The starting design is a 63-residue minibinder modelled against an NlpC/P60 domain-containing protein from Alphaproteobacteria. All structures and outcomes described here, including every statement about binding, come from computation rather than measurement.

Target sequence: MNQLIFFENITMITINARIVAEARSFLNTPFHLQGRKKGIGVDCIGLIIGVAESLTIYSKQGGLIKDYDILNYSIFDGTQYLKKKLTQHLEETNFLNLGNIVLFQGLPNSYHLGIIADYSTENFSLIHACISRSKVVEHRLTDELKNKIIKIYQFVNRG

Starting binder sequence: DEELFPLIGQDPDYDAKIILTDKKTGKKYTIRKTREFIESPGYRDLVEYFENAGYEVSVEYLN

The binder's second helix lies across target Leu33, Ile75, Phe76 and Ile131, with binder Tyr49 also hydrogen bonding to the backbone of target Tyr111. Its N-terminal loop reaches target Leu107, His112, Glu144 and Leu145. From the binder's strands, Tyr29 and Tyr55 rest against target Leu107, while Lys33 hydrogen bonds to the backbone of target Ser132. Each round applies swaps to the binder in the best design so far and is compared with that design.

Round 1 makes Leu7→Glu/Gly9→Trp, and the pair is expected to help. In the N-terminal loop, Leu7 packs against target His112 and Leu145, whereas Glu7 finds no steady partner. Gly9 only grazes the target, but Trp9 lays its large ring against target His112, Cys130, Ile131 and Ser132 and makes a backbone hydrogen bond to Ser132. The added packing plausibly outweighs the loss of the leucine, although neither swap is tested alone. Both are carried forward.

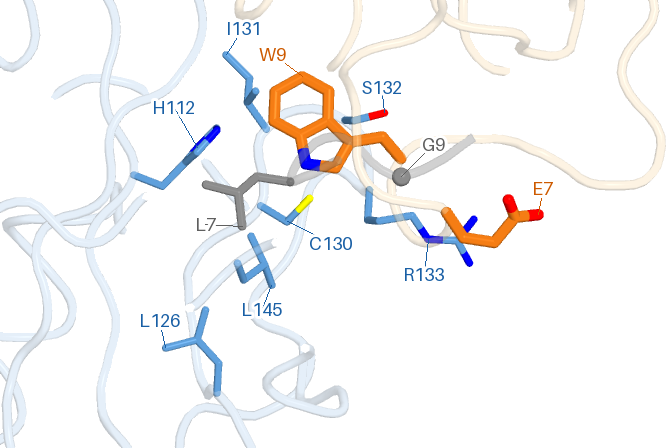
Leu7→Glu and Gly9→Trp near target His112, Cys130, Ile131 and Ser132, with old side chains in gray, new ones in orange and target residues in blue. Throughout, dashed lines are the polar contacts of just the one model drawn; the description keeps to bonds found in a majority of the models.

Round 2, Phe37→Leu/Asp45→Ala/Leu46→Phe, is strongly disfavored by the calculation. In the first helix, Leu37 largely gives up the packing of Phe37 on target Ser132. In the second, Ala45 keeps target Leu33 but loses Ile131, while Phe46 touches both Ile131 and Ser132. A salt bridge from binder Asp11 to target Arg133 also disappears. The extra bulk at position 46 apparently cannot offset these losses, and the round 1 design stays.

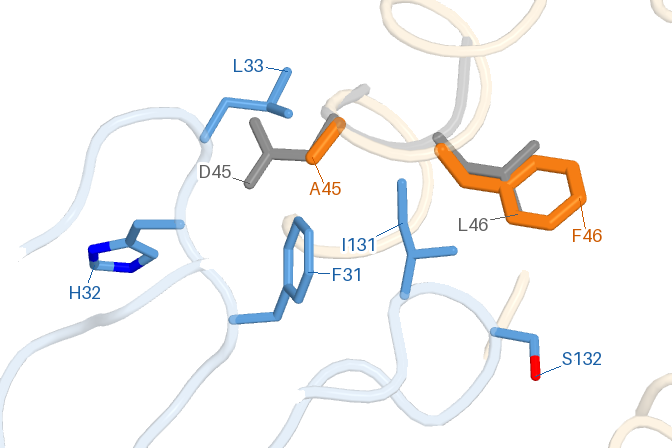
Asp45→Ala and Leu46→Phe beside target Leu33, Ile131 and Ser132.

In round 3, Tyr49→Gly/Phe50→Asn is expected to hurt badly. The variant cannot be placed on the target with confidence, so only the old contacts offer clues. Tyr49 spans target Leu33, Ile75, Ser110 and Ile131 and hydrogen bonds to the Tyr111 backbone, while Phe50 makes only glancing contact. Glycine removes that broad footprint and tends to weaken helices, making it the likelier cause. Neither swap is kept.

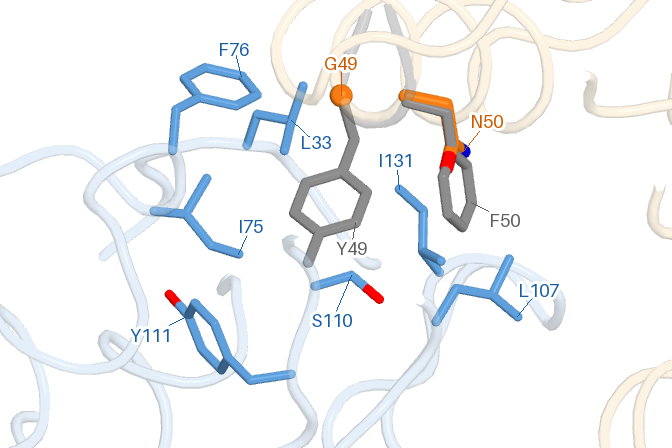
Tyr49→Gly and Phe50→Asn, overlaid on the earlier pose, with target Leu33, Ile75, Ser110 and Ile131.

The swaps of round 4 are Ile31→Phe/Lys33→Tyr/Asn52→Gly, which the calculation heavily disfavors. No reliable pose emerges. Beforehand, binder Ile31 only brushes target Ser132, binder Lys33 hydrogen bonds to its side chain and backbone, and binder Asn52 rests on target Phe76. Tyrosine would remove the like-charge pairing of Lys33 with target Arg133, but any such relief may be outweighed by lost hydrogen bonds or by glycine in the helix. The set is dropped.

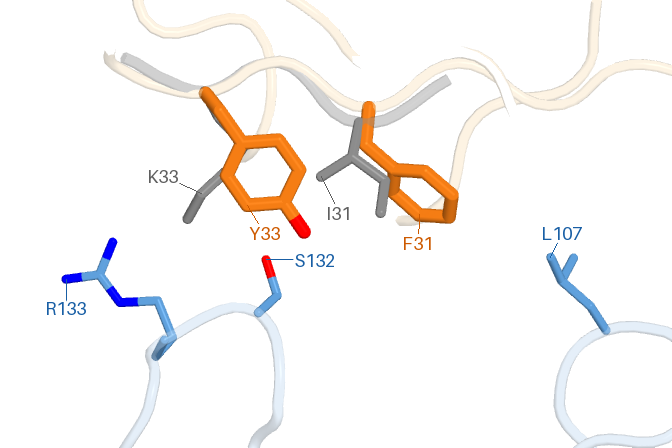
Ile31→Phe and Lys33→Tyr, superimposed on the earlier pose, near target Leu107, Ser132 and Arg133.

Round 5 introduces Pro6→Met/Leu46→Arg/Glu48→Pro and is expected to hurt severely. The variant's position on the target is uncertain. Pro6 has little contact at this stage, but Leu46 packs on target Ile131, and Glu48 on target Leu33 and Phe76. Arginine brings a charge to a nonpolar contact, and proline interrupts helical hydrogen bonding, so either could be responsible. The best design so far is unchanged.

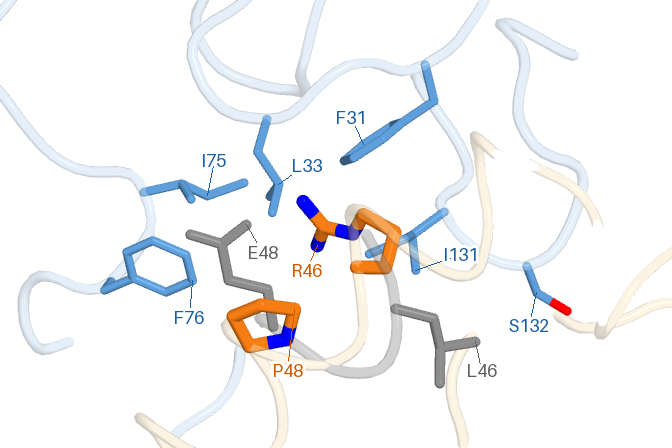
Leu46→Arg and Glu48→Pro, placed on the earlier pose, with target Leu33, Phe76 and Ile131.

With Asp11→Asn/Tyr49→Glu, round 6 is strongly disfavored. The calculation again settles on no dependable pose. Neutral Asn11 cannot keep the salt bridge to target Arg133, and Glu49 offers a carboxylate where an aromatic ring covers a largely hydrophobic patch. Together with round 3, this suggests that Tyr49 matters, though a second swap accompanies it both times. The pair is discarded.

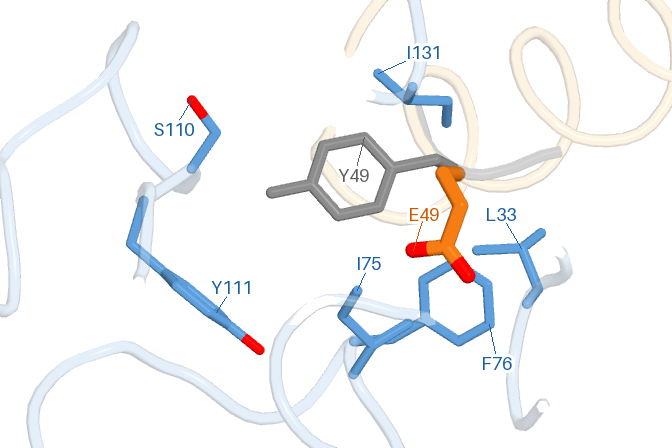
Tyr49→Glu, overlaid on the earlier pose, among target Leu33, Ile75, Phe76 and Ile131.

Round 7 combines Leu4→Ile/Phe37→Tyr/Phe50→Tyr, and these swaps are expected to help greatly. The binder shifts on the target. Leu4 lies against target Leu107, whereas Ile4 packs on target Glu144 and Leu145. Tyr50 makes firm contact with Leu107, which Phe50 only skims, while Tyr37 touches Ser132 more lightly than Phe37 does.

In the new pose, binder Glu3 forms a salt bridge with target Lys148, and binder Phe5 gains target Gly106 and Lys148. Binder Trp9 leaves target His112 and Ile131, both of which binder Glu7 now contacts. The benefit probably comes from this reseating of the loop, and no single swap can be credited. All three are carried forward.

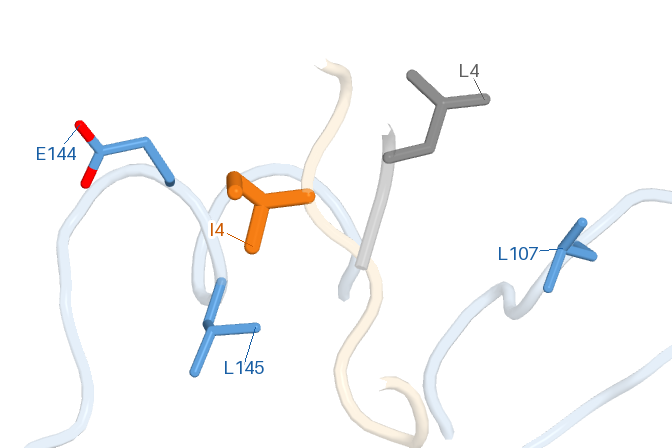
Leu4→Ile with target Leu107, Glu144 and Leu145.

Round 8, Phe5→Tyr/Glu7→Ala/Asp45→Thr, is expected to make little difference. Tyr5 preserves the packing of Phe5 on target Gly106, Leu107 and Lys148. Ala7 retains target His112 and a backbone hydrogen bond to Ser132, but loses the bonds Glu7 makes to Ser110 and the Leu107 backbone. Thr45 trades a hydrogen bond to the target Leu33 backbone for added packing on target Phe31 and Ile131. Either those polar contacts are dispensable or the gains balance the losses. The round 7 design remains the best so far.

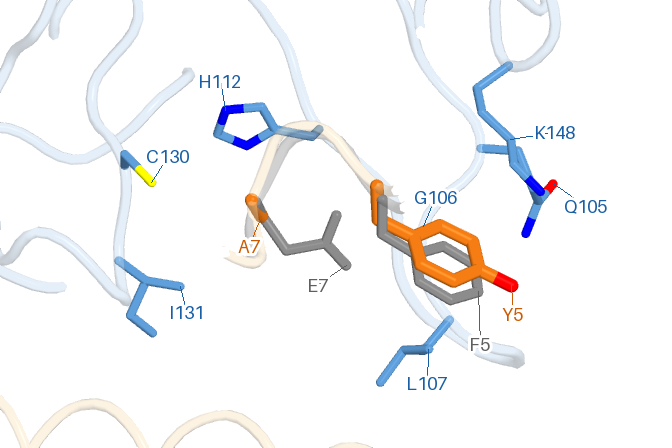
Phe5→Tyr and Glu7→Ala near target Gly106, Leu107, His112 and Lys148.

In round 9, the calculation strongly disfavors Ile4→Val/Asp45→Asn. The shorter Val4 loses the packing on target Glu144 and Leu145, making a backbone hydrogen bond to Lys148 instead. Asn45 hydrogen bonds to the backbones of target Phe31 and Leu33, which looks harmless locally. However, the pose shifts, and binder Glu3 and Phe5 both lose target Lys148. Disruption of the loop's seating is the likelier explanation, and the swaps are not retained.

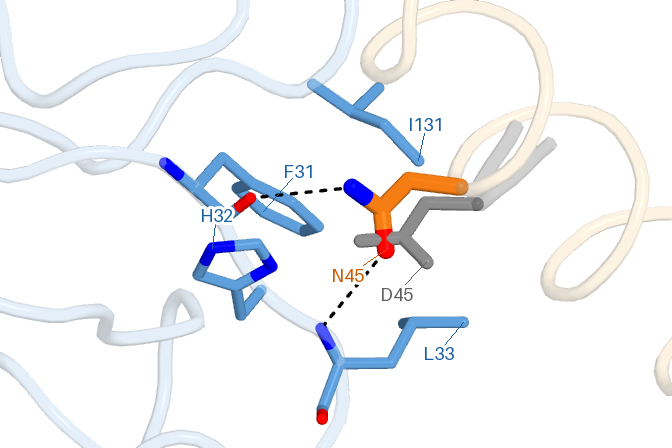
Asp45→Asn beside target Phe31, His32, Leu33 and Ile131.

Round 10 applies Leu46→Tyr/Glu48→Ile/Tyr50→Glu to the second helix and is expected to hurt considerably. No trustworthy pose is found. The original residues pack on target Ile131 and Ser132, on Leu33 and Phe76, and on Leu107, respectively. A larger ring at position 46 may fit poorly, and a carboxylate at position 50 is an unlikely partner for leucine, but the effects cannot be separated. None is adopted.

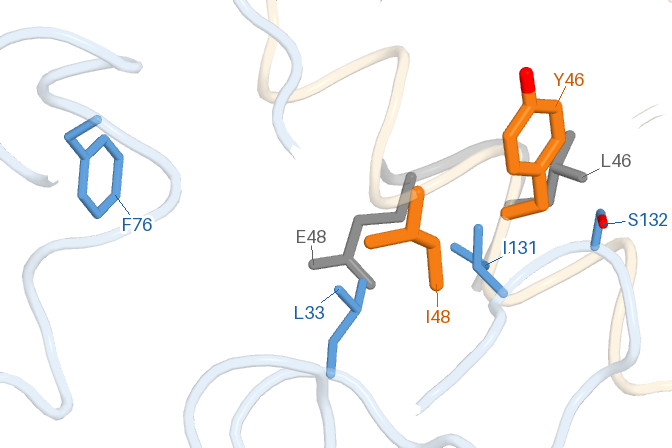
Leu46→Tyr and Glu48→Ile with target Leu33, Phe76, Ile131 and Ser132.

Ile4→Trp/Tyr50→Thr follows in round 11 and is heavily disfavored. Despite its size, Trp4 only grazes target Gly106, Glu144 and Lys148, losing the close packing of Ile4. Thr50 no longer reaches target Leu107, and binder Glu3 loses its salt bridge. Alongside round 9, this suggests that shape matters more than bulk at position 4. The round 7 design stands.

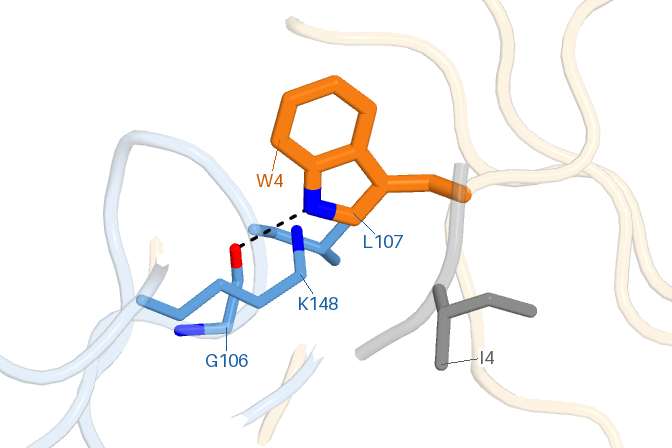
Ile4→Trp near target Gly106, Leu107 and Lys148, with the old binder superimposed on the new pose.

Round 12 tests Ile4→Asp/Pro6→His/Leu46→Phe, a set expected to hurt sharply. The model cannot place this variant reliably. Asp4 would bring a negative charge to where isoleucine meets target Glu144 and Leu145. His6 replaces a rigid proline that now nestles against target Phe104, His112 and Leu145, and Phe46 enlarges the residue facing target Ile131. Any of these could contribute, and all are dropped.

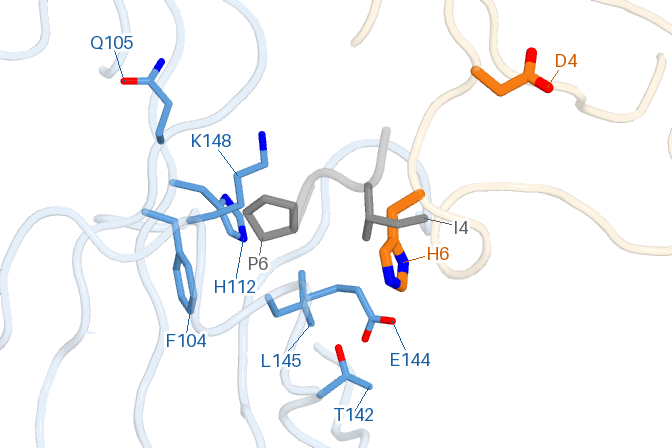
Ile4→Asp and Pro6→His, overlaid on the earlier pose, with target Phe104, His112, Glu144 and Leu145.

For round 13, Glu7→Leu/Asp22→Asn is strongly disfavored by the calculation. Position 22, in the first strand, has only marginal contact with target Pro108 either way. Leu7 gives up the glutamate's hydrogen bonds and packs on target Phe104, His112 and Leu145, while binder Pro6 loses Phe104 and binder Ile4 loses Glu144. Because alanine is tolerated in round 8, lost hydrogen bonds alone are an incomplete explanation. Leucine may instead compete for the proline's site and displace the loop. The variant is set aside.

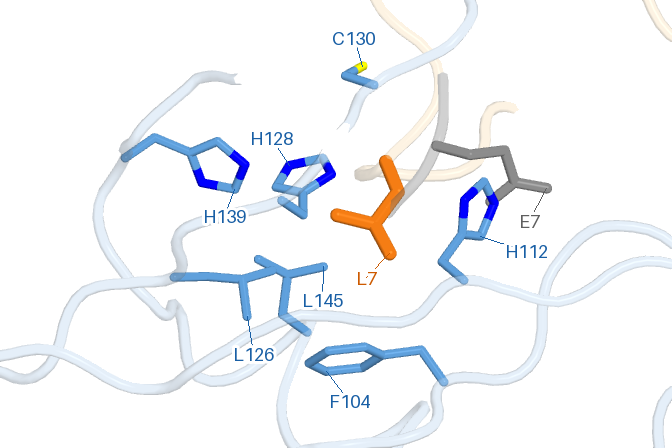
Glu7→Leu among target Phe104, His112 and Leu145.

Round 14 brings Phe5→Val/Ala53→Leu, which is expected to hurt substantially. In the helix, Leu53 packs on target Asn109 and Ser110, improving on the alanine's light touch. Val5, however, only brushes target Leu107 and loses Gly106 and Lys148, and the salt bridge from binder Glu3 goes too. Since tyrosine preserves the packing at position 5, an aromatic ring seems useful there. The best design so far is retained.

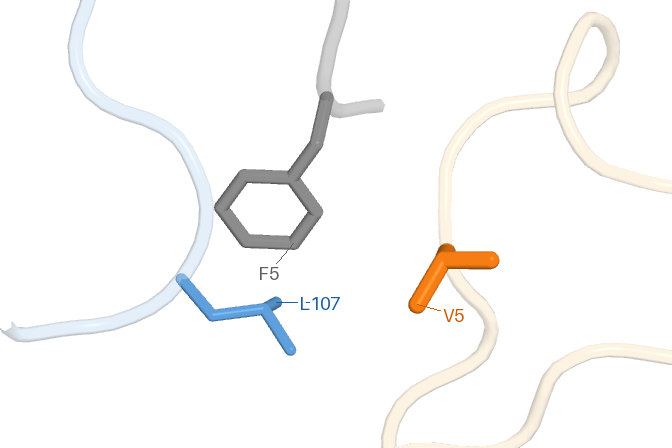
Phe5→Val beside target Leu107, with the old binder overlaid on the new pose.

The calculation heavily disfavors the round 15 pair, Ile8→Asn/Tyr55→Phe. Ile8 packs on target Leu107, whereas polar Asn8 makes no lasting contact. In the third strand, Phe55 still covers Leu107 but lacks the hydroxyl to hydrogen bond with the target Pro108 backbone. Binder Glu7 also loses its bond to target Ser110. Either swap might loosen the hold on this target loop, and neither is kept.

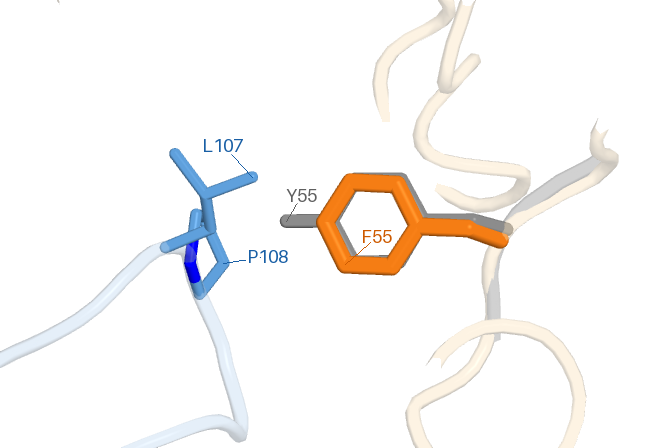
Tyr55→Phe with target Leu107 and Pro108.

Round 16 makes Glu3→Leu/Glu7→Lys/Asn52→Ile and is expected to hurt greatly. Leu3 cannot form the salt bridge to target Lys148. Lys7 leaves the site around target His112 and only grazes Glu144. Ile52 adds target Ile75 to the existing Phe76 contact, but the pose shifts and binder Ile4, Phe5 and Pro6 all lose packing. The disturbed loop probably outweighs any gain on the helix, and the swaps are not carried forward.

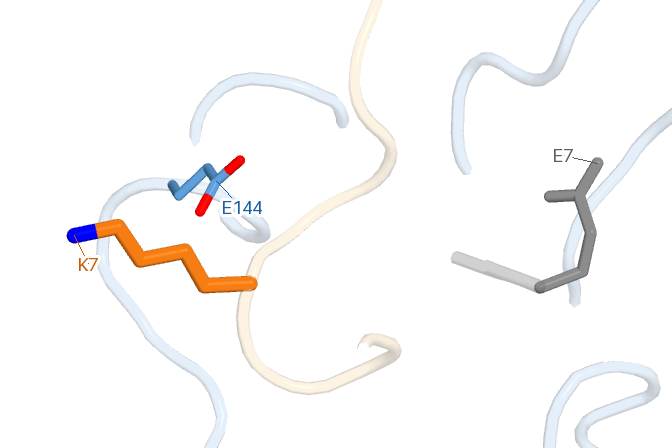
Glu7→Lys near target Glu144, with the old binder superimposed on the new pose.

The best design overall is that of round 7, carrying Leu4→Ile/Leu7→Glu/Gly9→Trp/Phe37→Tyr/Phe50→Tyr. The calculation strongly favors it over the start and predicts its interface with confidence.

Final binder sequence: DEEIFPEIWQDPDYDAKIILTDKKTGKKYTIRKTREYIESPGYRDLVEYYENAGYEVSVEYLN

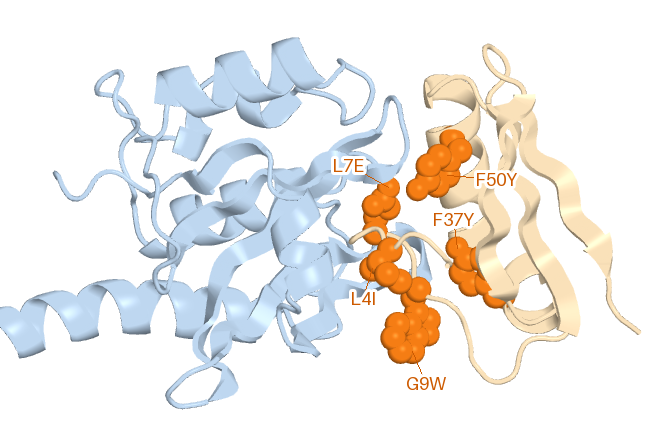
The whole final complex, with the target in pale blue, the binder in pale orange and side chains that differ from the start as orange spheres.

For this target, the predictions favor a closely seated loop paired with an intact helix, although the role of each residue is inferred from combined swaps. In the binder's loop, they favor an acid at position 3 for target Lys148, isoleucine at 4 for Glu144 and Leu145, an aromatic ring at 5 for Gly106, Leu107 and Lys148, and proline at 6 for Phe104 and His112. Position 7 accepts glutamate or alanine, and Trp9 lies along target Ser132 and Arg133.

On the binder's helix, the favored arrangement keeps Leu46 against target Ile131 and Tyr49 across target Leu33, Ile75 and Phe76. Binder Ile8, Tyr29, Tyr50 and Tyr55 surround target Leu107 with nonpolar surface, while binder Lys33 and Tyr55 add hydrogen bonds to the target backbone. The predictions argue against glycine or proline in the helix, larger residues at 46, small or charged replacements for the aromatic rings, and leucine or lysine at 7. Extra local contacts are not expected to help when they come at the cost of the loop's fit.